Redesigning a minibinder against NADPH azoreductase

The target is NADPH azoreductase: MTEITAAMLVGSLRTGSINQRLARAIARYAPDTLRFRWIEMQDMPFYNGDLEVDRPAAVRAFVAAMQEVEAACIVTPEYNRSIPALLKNAIDWGSKPAAENVWRDRVIAMTGASPGGIGTAVGQQHLRQILAIQSATVLPGETYISFKTPDMIAEDGEIADPEVRAFIAGFAARFAALALRMR

The starting minibinder is: MRRSGNYLLLSDEEAIENLRAYAREKGAGEMTDEEGQDLLDNYSFEDFDDFLRKWRAYVRRNR

All structures and binding effects here are computed, not measured, and may be mistaken.

Round 1 changes the binder's L to Y at position 9, Y to Q at position 43 and E to L at position 46. The set is predicted to be harmful and is dropped. In the starting binder, loop residue E46 forms a salt bridge with target R14 and hydrogen bonds with target S12 and Y79, which a leucine side chain cannot do. The variant cannot be placed reliably on the target, however, so the cause stays open.

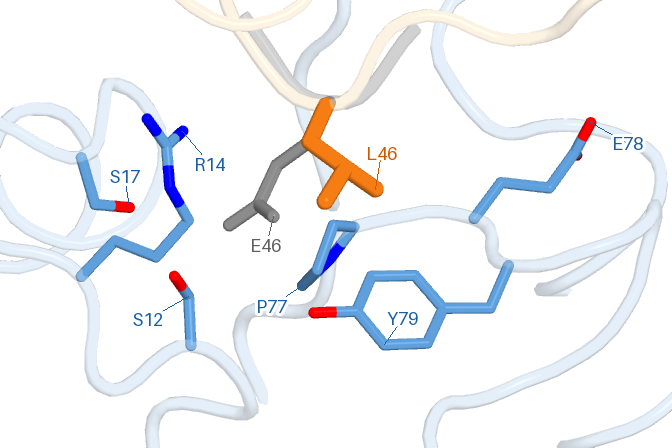
E to L at position 46, with the old side chain gray, the new one orange and target residues, including S12, R14 and Y79, blue. These views use one predicted model apiece and draw its polar contacts as dashes; the discussion ignores those that don't recur across predictions.

Round 2 tries N to E at position 6, L to K at position 40 and F to L at position 48. These are predicted to be harmful too, so the starting design stays. Binder N6 and L40 originally make backbone hydrogen bonds to target Y144 and R81, respectively, while binder F48 nestles among target P115, F147, T149 and P150. Leucine may fill that space less well, but no dependable model of the new complex emerges.

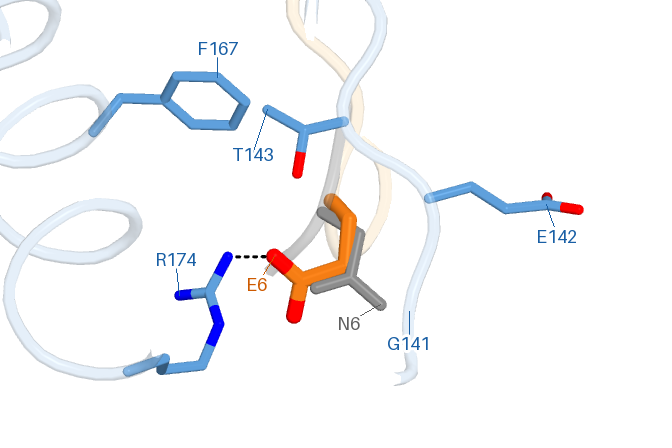
N to E at position 6, near target G141, E142 and T143.

Round 3 makes one change, L to Q at position 10. It is predicted to be helpful and gives the best design so far. Like leucine, glutamine in this loop rests against target S146 and K148 and keeps a backbone hydrogen bond to S146. It also adds hydrogen bonds to the backbone of target P115 and G116. The likely benefit is that its amide satisfies polar groups that a hydrocarbon side chain cannot.

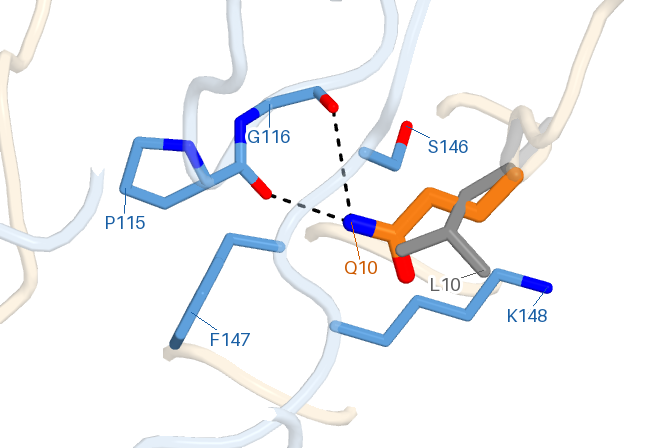
L to Q at position 10, with target P115, G116, S146 and K148.

Round 4 combines N to G at position 6, Q to L at position 10 and R to D at position 53. The combination is predicted to be harmful and is discarded. Binder position 10 gives up its bonds to target P115 and G116, and position 6 loses its backbone pairing with target Y144. Removing the binder's positive R53 from beside target R14 should ease repulsion, but any such gain seems outweighed.

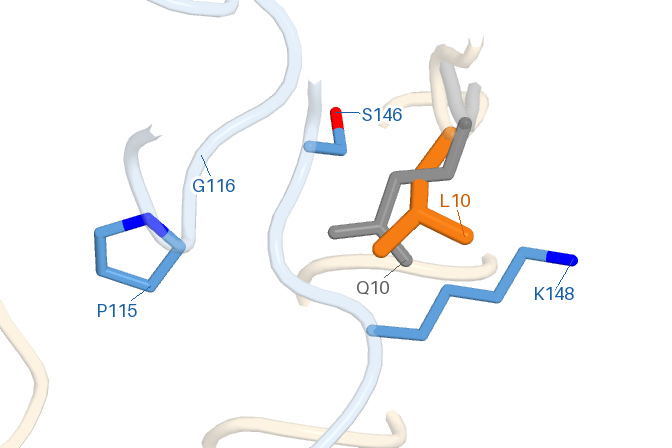
Q to L at position 10, beside target P115, G116 and S146.

Round 5 brings G to R at position 5, N to G at position 6 and S to D at position 44. Together they are predicted to be helpful, and all three carry forward. This time binder G6 keeps the backbone bond to target Y144. Binder R5 only grazes target F167, and binder D44 sits loosely by target E78, Y79 and N80. Elsewhere, binder N18 and D50 settle against target K148 and R14, respectively. No single contact clearly explains the gain.

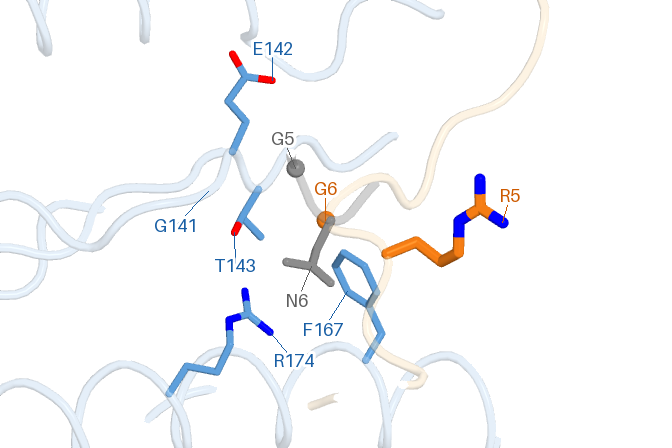
N to G at position 6 and G to R at position 5, near target G141, E142 and F167.

In round 6, the changes are L to I at position 9, L to A at position 19 and D to P at position 50. They are predicted to be very harmful, and none is kept. Beforehand, binder L9 lies against target Y144 and I145, and binder D50 against target R14; afterward, the binding arrangement is uncertain. Proline lacks a backbone NH and could disturb the third helix, while alanine at position 19 could loosen the binder's own packing.

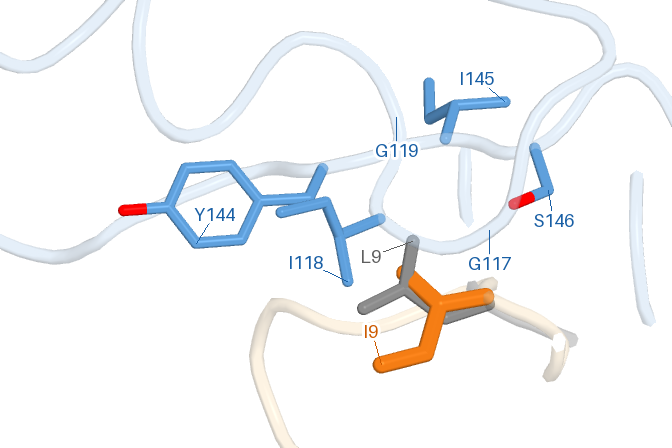
L to I at position 9, with target I118, Y144 and I145.

Round 7 tests D to I at position 47 alone. The change is predicted to be harmless but no improvement, so D stays. Isoleucine in this loop still touches target R14 but loses the salt bridge to it, along with the contact with target I18. Binder D50 forms a salt bridge with that arginine instead, which suggests that a neighboring acid can cover the loss.

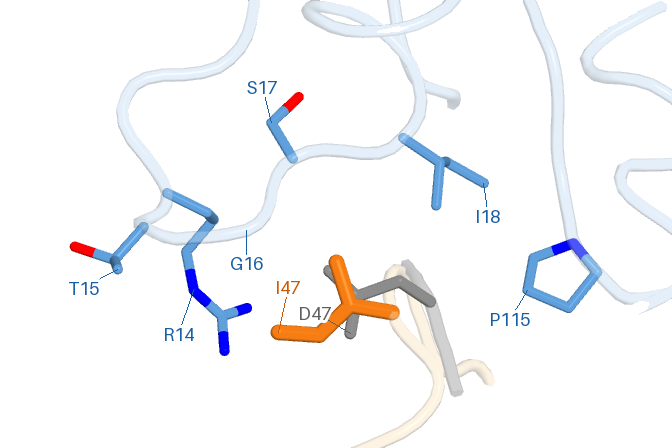
D to I at position 47, beside target R14 and I18.

Round 8 changes L to I at position 8, D to S at position 47 and D to E at position 50. The predicted effect is harmful, and the set is left behind. Binder I8 keeps leucine's contacts and adds target M152, while binder E50 takes over the salt bridge to target R14. Yet binder L9, N18 and F48 lose their packing against target I145, K148 and P115, respectively. Reasonable local swaps may carry costs elsewhere in the interface.

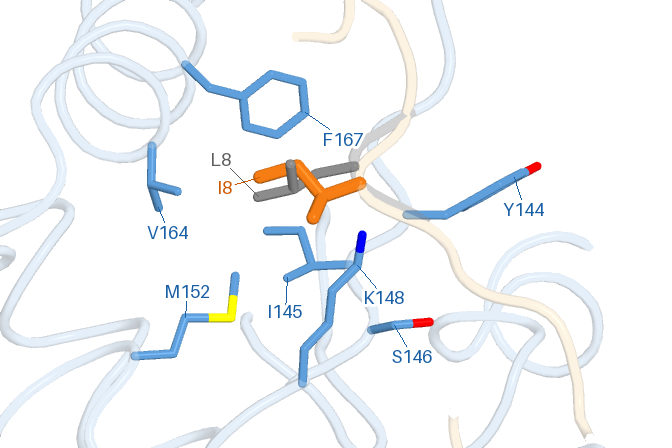
L to I at position 8, among target I145, M152, V164 and F167.

Round 9 tries G to N at position 6, Q to L at position 10 and D to T at position 44. This trio is predicted to be very harmful and is rejected. Binder position 10 loses its hydrogen bonds to target P115, G116 and S146, and position 6 no longer pairs with target Y144. Position 44 remains in light contact. The pattern echoes round 4 and fits the value of glutamine seen alone in round 3.

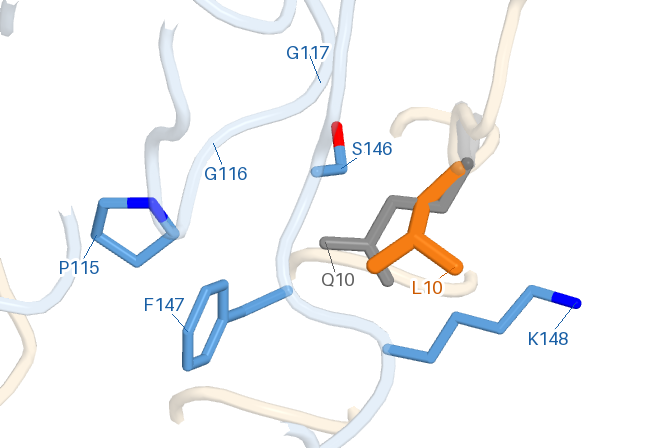
Q to L at position 10, with target P115, G116, S146 and K148.

Round 10 introduces S to M at position 4, G to F at position 6 and D to Q at position 50. These are predicted to be harmful, leaving the best design so far unchanged. Binder F6 gains contact with target G141 and R174, but binder M4 finds no stable partner and Q50 has only a faint hold on target R14. Losing an acid near that arginine may matter, though the round does not isolate it.

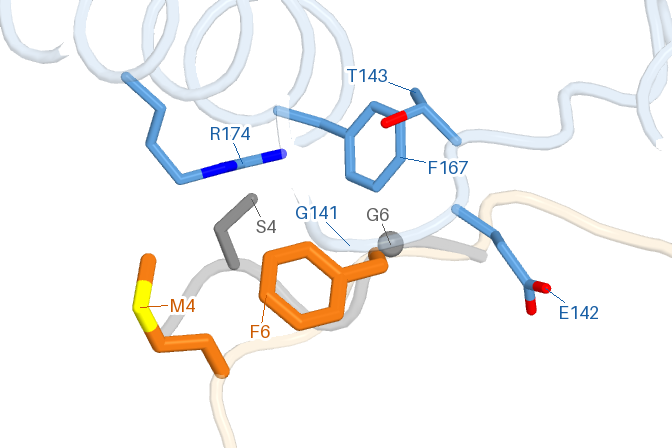
G to F at position 6 and S to M at position 4, near target G141, F167 and R174.

Round 11 changes only F to I at position 48, in the third helix. It is predicted to be very harmful, so F remains. The phenylalanine ring spans target P115, F147, K148, T149 and P150, whereas isoleucine reaches only P150. Binder Q10 and A15 also lose their links to target G116. Being hydrophobic is apparently not enough here: the site seems to need the reach and flat face of the ring.

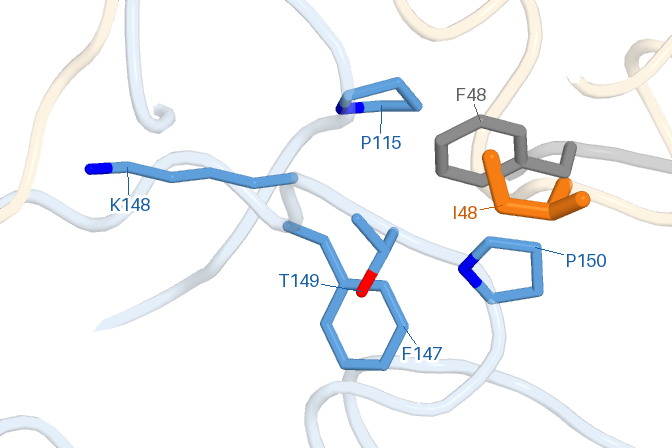
F to I at position 48, among target P115, F147, T149 and P150.

Round 12 swaps R to K at position 3. The swap is predicted to be harmless, with no clear gain, and is not adopted. Neither side chain makes lasting contact with the target, so exchanging one positive residue for another near the binder's N terminus plausibly matters little.

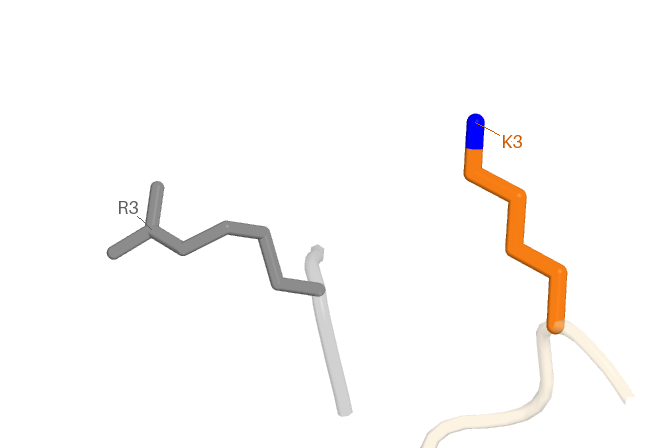
R to K at position 3, with the old binder overlaid on the new pose and no target residue close enough to draw.

Round 13 combines F to V at position 45, E to F at position 46 and R to D at position 53. The result is predicted to be helpful and becomes the best design so far. Binder V45 preserves the contact with target P115. Binder F46 trades glutamate's hydrogen bonds for packing against target Y79 and N80, and binder D44 now rests against target E78 and N80, despite sharing E78's negative charge. Position 53 no longer puts a positive charge near target R14. Both the closer loop fit and the reduced repulsion could contribute.

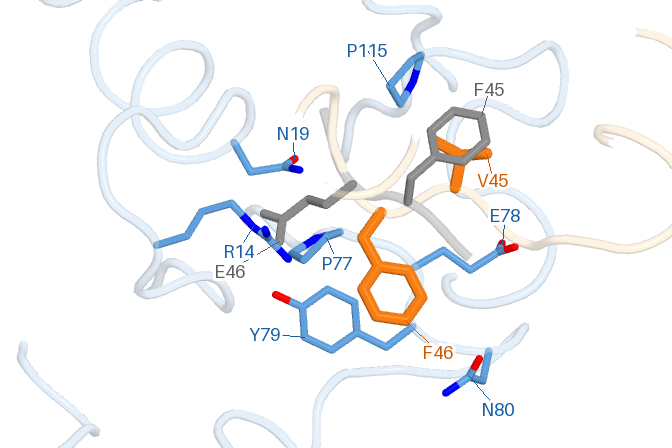
E to F at position 46 and F to V at position 45, with target Y79, N80 and P115.

Round 14 tries D to Q at position 12, Y to F at position 22 and F to M at position 46. They are predicted to be harmful and are set aside. In the first helix, binder Q12 only brushes target G117, and position 22 still meets target P150. The clearer difference is at binder M46, which keeps target Y79 but loses N80, while binder D44 loses its packing against target E78 and N80. Flexible methionine may support this loop less well than a ring.

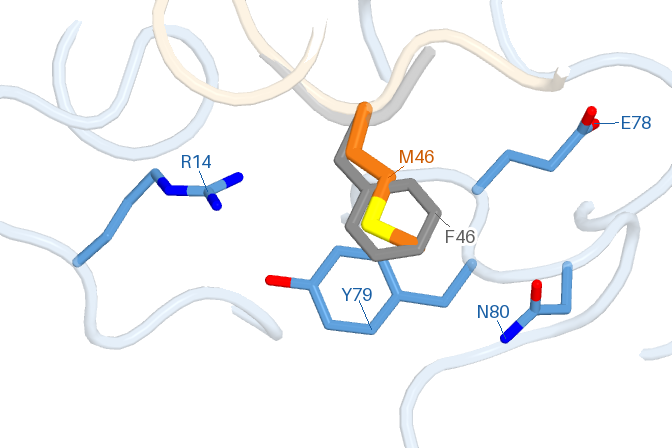
F to M at position 46, beside target E78, Y79 and N80.

In round 15, the changes are G to N at position 6, A to T at position 15 and F to W at position 48. The set is predicted to be very harmful and goes no further. Tryptophan adds a hydrogen bond to the backbone of target F147 but loses target I18. Threonine loses alanine's close fit against target G116, and binder Q10 loses its bond to that glycine. Extra bulk at position 15 or 48 may nudge the binder out of place.

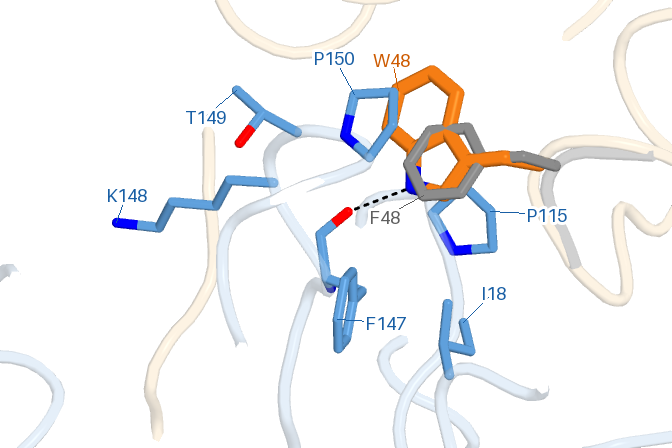
F to W at position 48, among target I18, P115, F147 and P150.

Round 16 brings L to I at position 9, D to E at position 12 and F to I at position 46. Their predicted effect is harmful, so none carries forward. Binder I9 exchanges target I145 for I118, and position 12 has no steady partner either way. Binder I46, like methionine before it, misses target N80, and binder D44 again loosens from target E78 and N80. The repetition strengthens the case for a ring at position 46, without proving it.

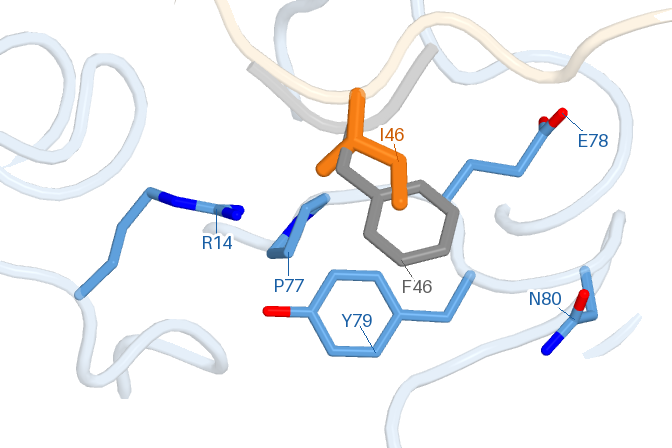
F to I at position 46, near target E78, Y79 and N80.

Round 17 changes G to Y at position 6, L to P at position 8 and D to Y at position 44. This is predicted to be very harmful and is discarded. In the best design so far, binder L8 pairs its backbone with target Y144 and S146, and binder D44 forms a salt bridge with target R81. Proline cannot donate a backbone hydrogen bond and tyrosine lacks the charge, so both anchors may fail, although the new complex is too uncertain to confirm this.

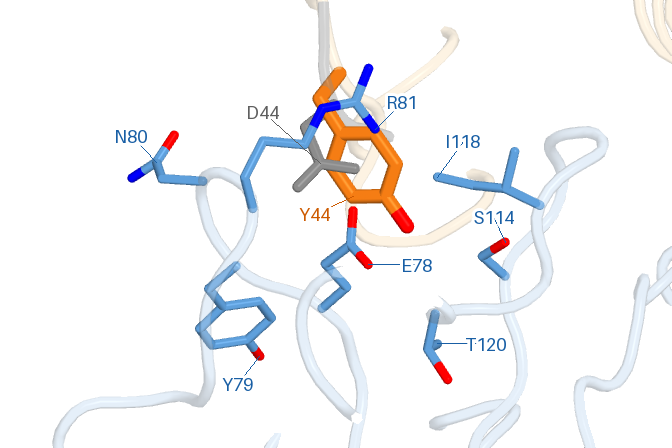
D to Y at position 44, beside target E78, N80 and R81.

The best design overall comes from round 13 and is predicted to be far better than the start. It carries Q10 from round 3, R5, G6 and D44 from round 5, and V45, F46 and D53 from round 13.

Its sequence is: MRRSRGYLLQSDEEAIENLRAYAREKGAGEMTDEEGQDLLDNYDVFDFDDFLDKWRAYVRRNR

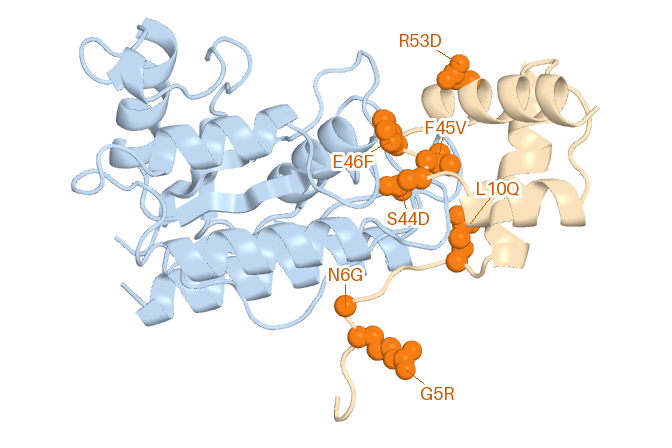
The whole final complex, with the target pale blue, the binder pale orange and side chains that differ from the start as orange spheres.

The predictions favor a binder whose backbone at positions 6 and 8 pairs with the target around Y144 and S146. Leucines at positions 8 and 9 cover the hydrophobic patch of target Y144, I145, V164 and F167. Two choices have the firmest support, because each is tested alone: glutamine at position 10, to hydrogen bond with the backbone of target P115 and G116, and phenylalanine at position 48, to span target P115, F147 and P150.

More tentatively, they favor a small residue at position 15, an aromatic ring at position 46 against target Y79 and N80, an acid at position 44 facing target R81, and acids around positions 47 and 49 facing target R14. They argue against leucine at position 10 and isoleucine at position 48. Combined changes also suggest avoiding leucine or tryptophan at position 48, proline in the paired segment or the third helix, and positive charge beside target R14.